Student: The target is a glutaredoxin from Nitrospinota, with this sequence: MKSISLIYSSSCPNYKPTRQMLEEIGLAFIEINQDDLHEGCFGKNFSSPTVLVDNDIVIFGGETDSSEGACTTNLPDNEELRNLLSGLT

The starting antibody Fv is: VH: EVQLVQSGPEVKKPGASIKVSCRASGYTFRRFGITWVRQAPGQGLEWMGWIDSYNGKTNSAQKFQGRVTMTTDTSTSTAYMEVRSLRSDDTAVYYCARFGGGLTGDEEDDYWGQGTLVTVSS VL: DIVMTQSPLSLPVTLGQPASISCRSSRGLDTSSGINHLNWFQQRPGQSPRRLIHNASNRDSGVPDRFSGSGSRTDFTLKISRVEAEDVGVYYCMQTKDSPYTFGQGTKVEIK

Tutor: All structures and binding changes here are computed by a model, not measured.

Student: Numbering each chain sequentially, VH Tyr54 in CDR-H2 packs against target Glu63 and hydrogen-bonds to it. What does Tyr54Phe do?

Tutor: Predicted affinity is essentially unchanged, so the starting design remains the parent sequence. Phenylalanine keeps the packing without the hydrogen bond, suggesting the hydroxyl adds little.

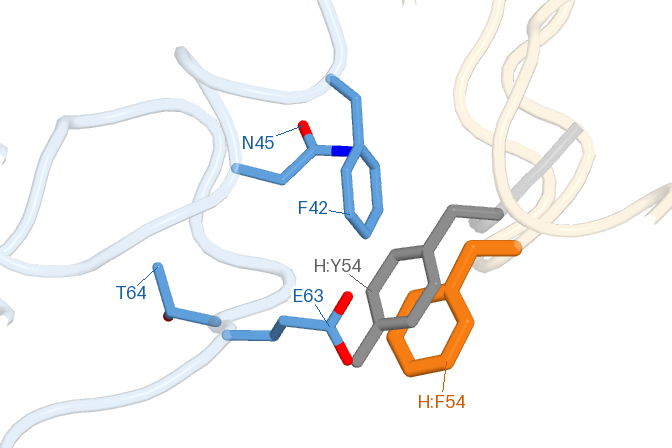
VH Tyr54Phe near target Phe42, Asn45 and Glu63, with the old side chain gray, the new one orange and target residues blue. Each close-up shows one of several predicted models, with close polar atoms joined by dashes; the description keeps to bonds found in a majority of the models.

Student: VH Leu103 in CDR-H3 nestles against target Ile32, Phe46, Leu52 and Asn55, and its backbone bonds to Gly43. What about Leu103Tyr?

Tutor: Predicted affinity is lower, and the mutant cannot be placed reliably. Tyrosine may be too bulky or polar for this largely hydrophobic patch.

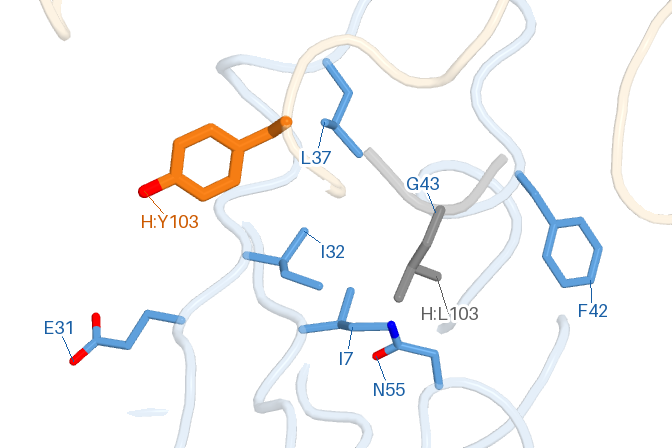
VH Leu103Tyr, overlaid on the parent pose, near target Ile32, Phe42 and Asn55.

Student: Next come VH Gly101Phe, Gly102Ser and Leu103Gln with VL Thr31Leu. Beside the leucine, Gly101 grazes target Gly40, Cys41 and Phe42, and Gly102 bonds to Phe42's backbone. Thr31 hydrogen-bonds to target Asp36.

Tutor: This mutant has lower predicted affinity and no dependable pose. Crowding, lost hydrophobic packing or the missing hydroxyl could each contribute.

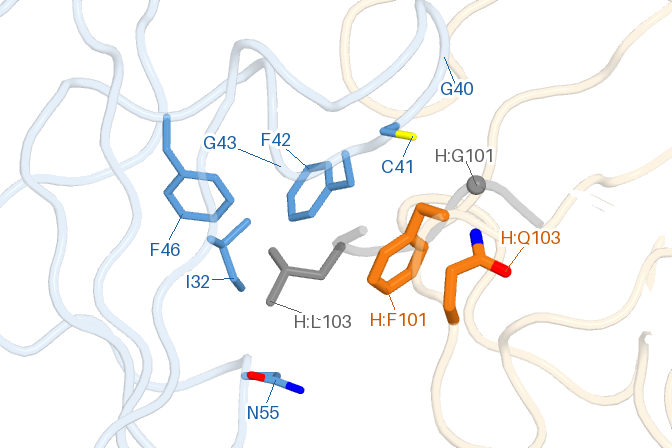
VH Leu103Gln and Gly101Phe, overlaid on the parent pose, near target Ile32, Phe42 and Phe46.

Student: And VH Gly105Ala with VL Thr31Tyr? That glycine brushes target His38 and Cys41, while the threonine holds Asp36.

Tutor: Again predicted affinity is lower, with the binding mode uncertain. Both swaps add bulk, and either might be responsible.

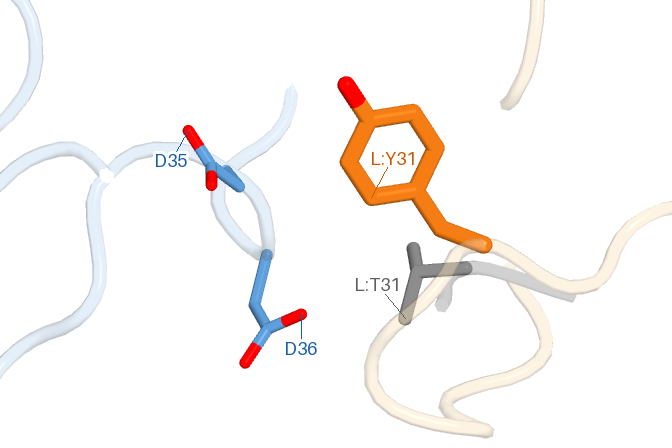
VL Thr31Tyr, overlaid on the parent pose, beside target Asp35 and Asp36.

Student: VH Gly33 in CDR-H1 only skims target Gly40. How does Gly33Glu fare?

Tutor: It gives higher predicted affinity and becomes the parent sequence. Glutamate packs against Gly40, probably filling empty space, and VL Ser99 gains a hydrogen bond to target Glu39.

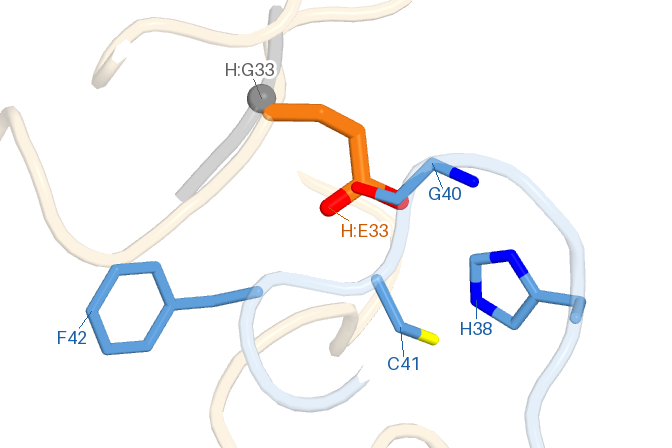
VH Gly33Glu near target His38, Gly40 and Phe42.

Student: VH Gly102 now makes backbone hydrogen bonds with target Phe42 and Gly43. What happens with Gly102Val?

Tutor: Predicted affinity comes out lower. Valine merely grazes Gly43, both bonds disappear, and VH Asn59 and VL Ser99 lose theirs to target Glu39. A branched side chain likely keeps the backbones apart.

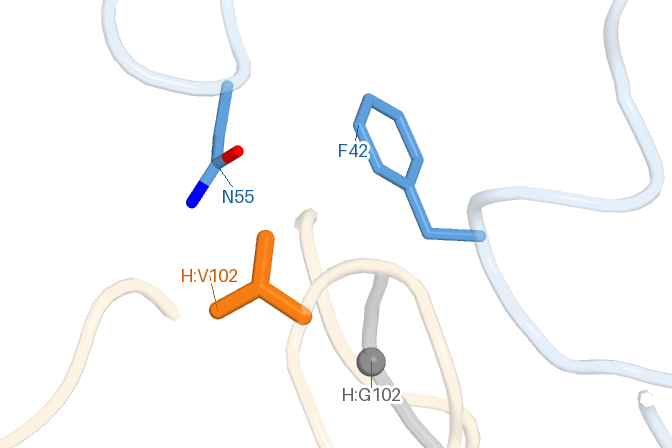
VH Gly102Val near target Phe42 and Asn55, with the parent overlaid on the mutant pose.

Student: Consider VH Asp52Asn, Thr104His and Glu107Asp with VL Ser33Asn. Asp52 hydrogen-bonds to target Asn45, Thr104 rests on Ile32, Glu107 has no lasting contact, and Ser33 bonds to Asp36.

Tutor: Together they make predicted affinity higher, and all four enter the parent sequence. VH Asn52 bonds to target Gly40's backbone. VH His104 keeps Ile32 and adds a bond to target Asn55, while VH Asp107 stays free. VL Asn33 both bonds to and packs against Asp36. The extra contacts may help, but no swap can be credited individually.

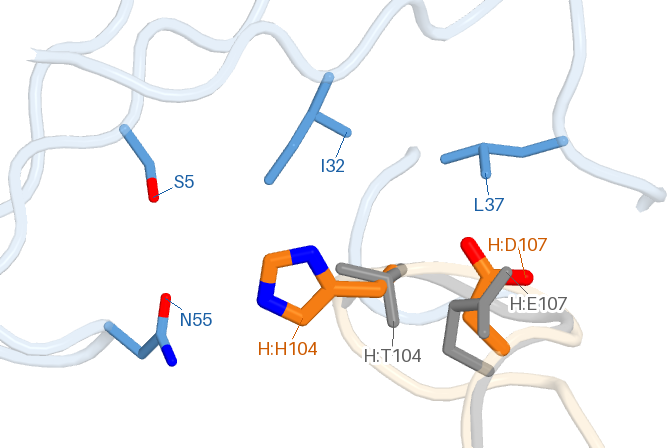
VH Thr104His and Glu107Asp, shown with target Ile32, Leu37 and Asn55.

Student: What about VH Arg30Tyr, Asn52Leu, Leu103Pro and Asp106Asn? Those positions respectively form a salt bridge with target Glu63, bond to Gly40, cover the hydrophobic patch and bond to His38.

Tutor: Predicted affinity is far lower, and no convincing pose emerges. Several interactions are at risk together, and proline may also distort CDR-H3.

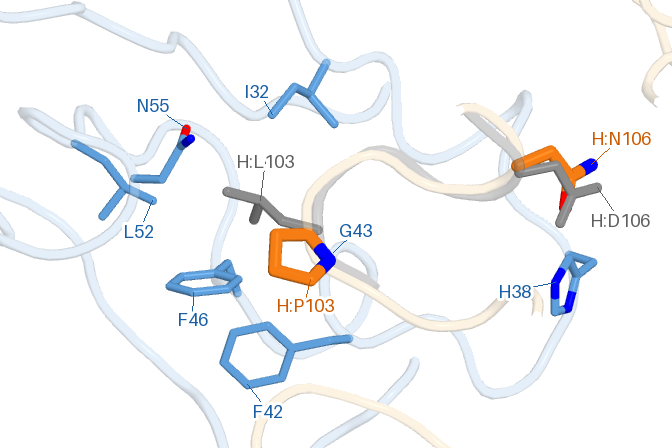
VH Leu103Pro and Asp106Asn, overlaid on the parent pose, near target Ile32, His38 and Phe46.

Student: VH Tyr54 currently lies against target Phe42, Asn45 and Glu63, still bonding to the last. And Tyr54Pro?

Tutor: Predicted affinity is higher, so proline joins the parent sequence. It packs only on Phe42. VH Asn52 gains a bond to target Asn45 and VL Thr96 meets target His38, though VH Gly102 loses its Phe42 bond. The ring appears dispensable, and proline may steady CDR-H2.

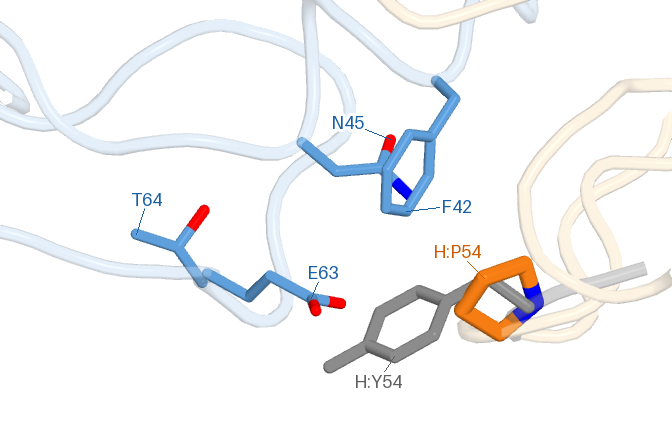
VH Tyr54Pro near target Phe42, Asn45 and Glu63.

Student: VH Gly105 lightly touches target Leu37 and Cys41. What does Gly105Ala do alone?

Tutor: The result is lower predicted affinity. Alanine grazes Leu37 and VH Glu33 gains packing on target His38. However, VH Leu103 loses target Ile32, VH His104 its bond to target Asn55, and VL Thr96 its His38 contact. Even a methyl seems to shift the loop.

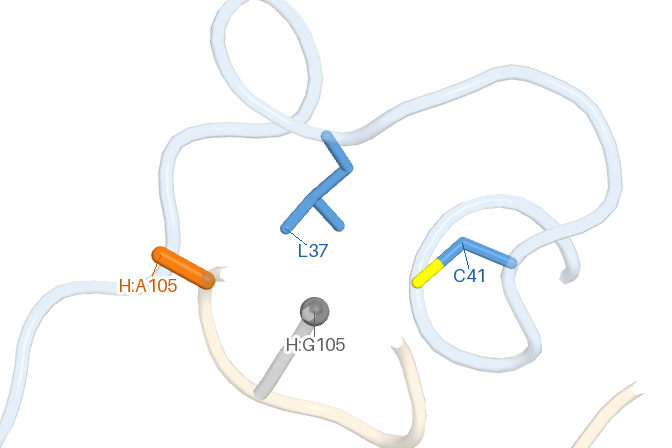
VH Gly105Ala beside target Leu37 and Cys41.

Student: VH Gly101 now bonds backbone to backbone with target Phe42. How about Gly101Ile?

Tutor: Predicted affinity is much lower. Isoleucine packs against target His38 and Cys41, but the Phe42 bond goes, as does VH Gly102's bond to target Gly43. The new packing apparently cannot replace close backbone pairing.

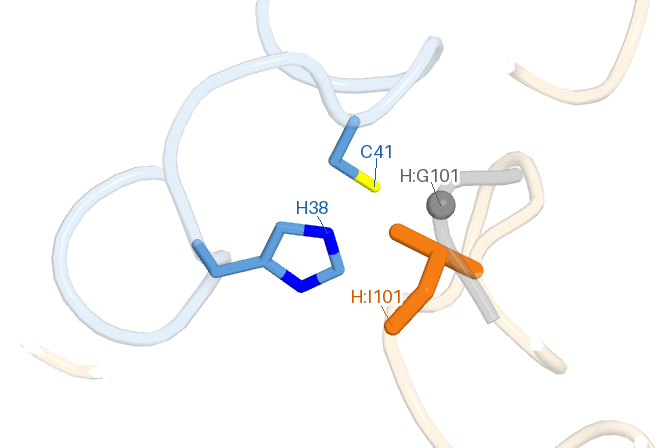
VH Gly101Ile beside target His38 and Cys41.

Student: Take VH Trp50His, Lys57Leu and Gly101Met with VL Tyr101Lys. Trp50 covers target Glu39 and Gly40, Lys57 skims Ser67, and Gly101 pairs with Phe42. The VL tyrosine bonds to target His38 and Glu39's backbone.

Tutor: This mutant's predicted affinity is far lower, without a trustworthy pose. Methionine may obstruct backbone pairing, though the other swaps could matter too.

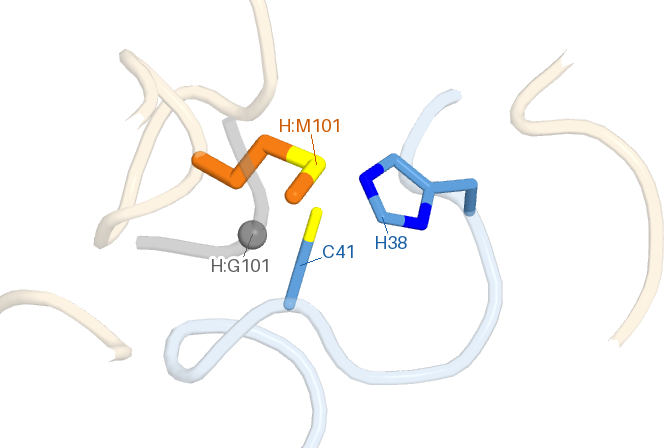
VH Gly101Met, overlaid on the parent pose, near target His38 and Cys41.

Student: Suppose VH Gly101Met comes with VH Trp50Ser and Lys57Asn instead, plus VL Asn33Ser, where asparagine bonds to and packs against target Asp36?

Tutor: Here too predicted affinity is much lower and the pose unresolved. Both mutants add methionine and remove the broad tryptophan ring, so those are plausible causes, neither isolated.

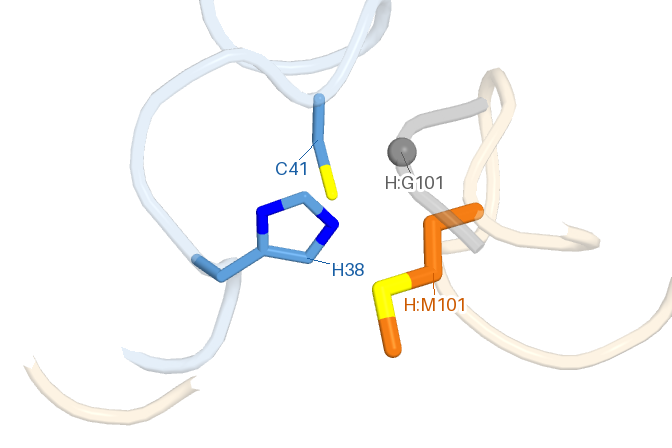
VH Gly101Met from this mutant, overlaid on the parent pose, beside target His38 and Cys41.

Student: Neither VH Glu108 in CDR-H3 nor VL Pro100 in CDR-L3 touches the target consistently. What follows from Glu108Asp with Pro100Ser?

Tutor: Higher predicted affinity, and both pass into the parent sequence. Neither new residue makes steady contact. VH Lys57 gains packing on target Glu39, while VL Ser99 and Tyr101 lose hydrogen bonds to it. These contacts don't clearly explain the gain.

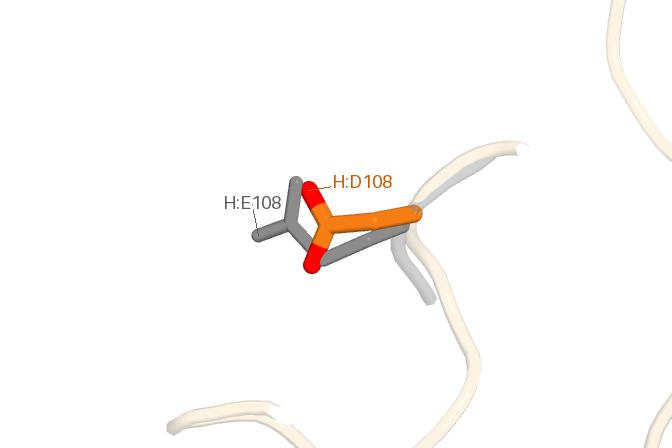
VH Glu108Asp, with no target residue close enough to draw.

Student: VH Arg31 packs against target Phe42 and bonds to target Asn55's backbone, and VH Gly101 still pairs with Phe42. What about Arg31Asp with Gly101His?

Tutor: Predicted affinity ends up far lower. Aspartate only brushes Phe42 and Asn55, and histidine grazes target Cys41 and Asn55. VL Tyr101 gains a bond to target Gly40, but VH Arg30 and Lys57 lose their salt bridges to target Glu63 and Glu39. Crowding and charge reversal near an acidic surface may both contribute.

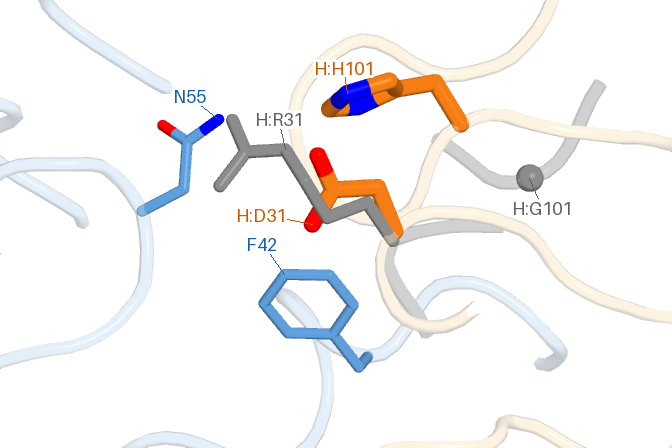
VH Arg31Asp and Gly101His near target Phe42 and Asn55, with the parent overlaid on the mutant pose.

Student: Which design is best overall?

Tutor: The one carrying VH Gly33Glu, Asp52Asn, Tyr54Pro, Thr104His, Glu107Asp and Glu108Asp with VL Ser33Asn and Pro100Ser. Its interface is confidently modelled, and its predicted affinity is far higher than at the start.

Its sequence is: VH: EVQLVQSGPEVKKPGASIKVSCRASGYTFRRFEITWVRQAPGQGLEWMGWINSPNGKTNSAQKFQGRVTMTTDTSTSTAYMEVRSLRSDDTAVYYCARFGGGLHGDDDDDYWGQGTLVTVSS VL: DIVMTQSPLSLPVTLGQPASISCRSSRGLDTSNGINHLNWFQQRPGQSPRRLIHNASNRDSGVPDRFSGSGSRTDFTLKISRVEAEDVGVYYCMQTKDSSYTFGQGTKVEIK

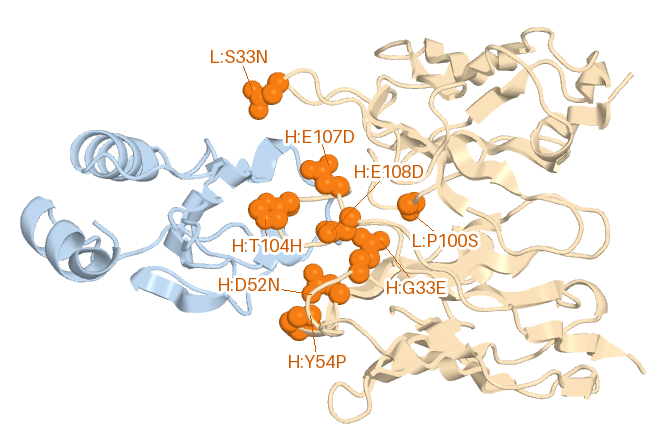
The whole final complex, with the target pale blue, the binder pale orange and side chains differing from the start as orange spheres.

Student: So what does this target want from a binder?

Tutor: The predictions favor glycines at VH 101 and 102, pairing with the backbone of target Phe42 and Gly43, and another at VH 105. They favor leucine at VH 103 against target Ile32, Phe46 and Leu52, glutamate at VH 33 against Gly40, and proline at VH 54 against Phe42.

Other contacts have less direct support, since those positions change only in groups. VH Trp50 covers target Glu39 and Gly40, and basic VH Arg30 and Lys57 meet Glu63 and Glu39. VH Arg31 lies on Phe42. Polar VH Asn52, His104 and Asp106 bond to target Asn45, Asn55 and His38 respectively, while VL Thr31 and Asn33 hold Asp36.

Above all, the predictions argue against enlarging those three CDR-H3 glycines or putting tyrosine in the leucine's place.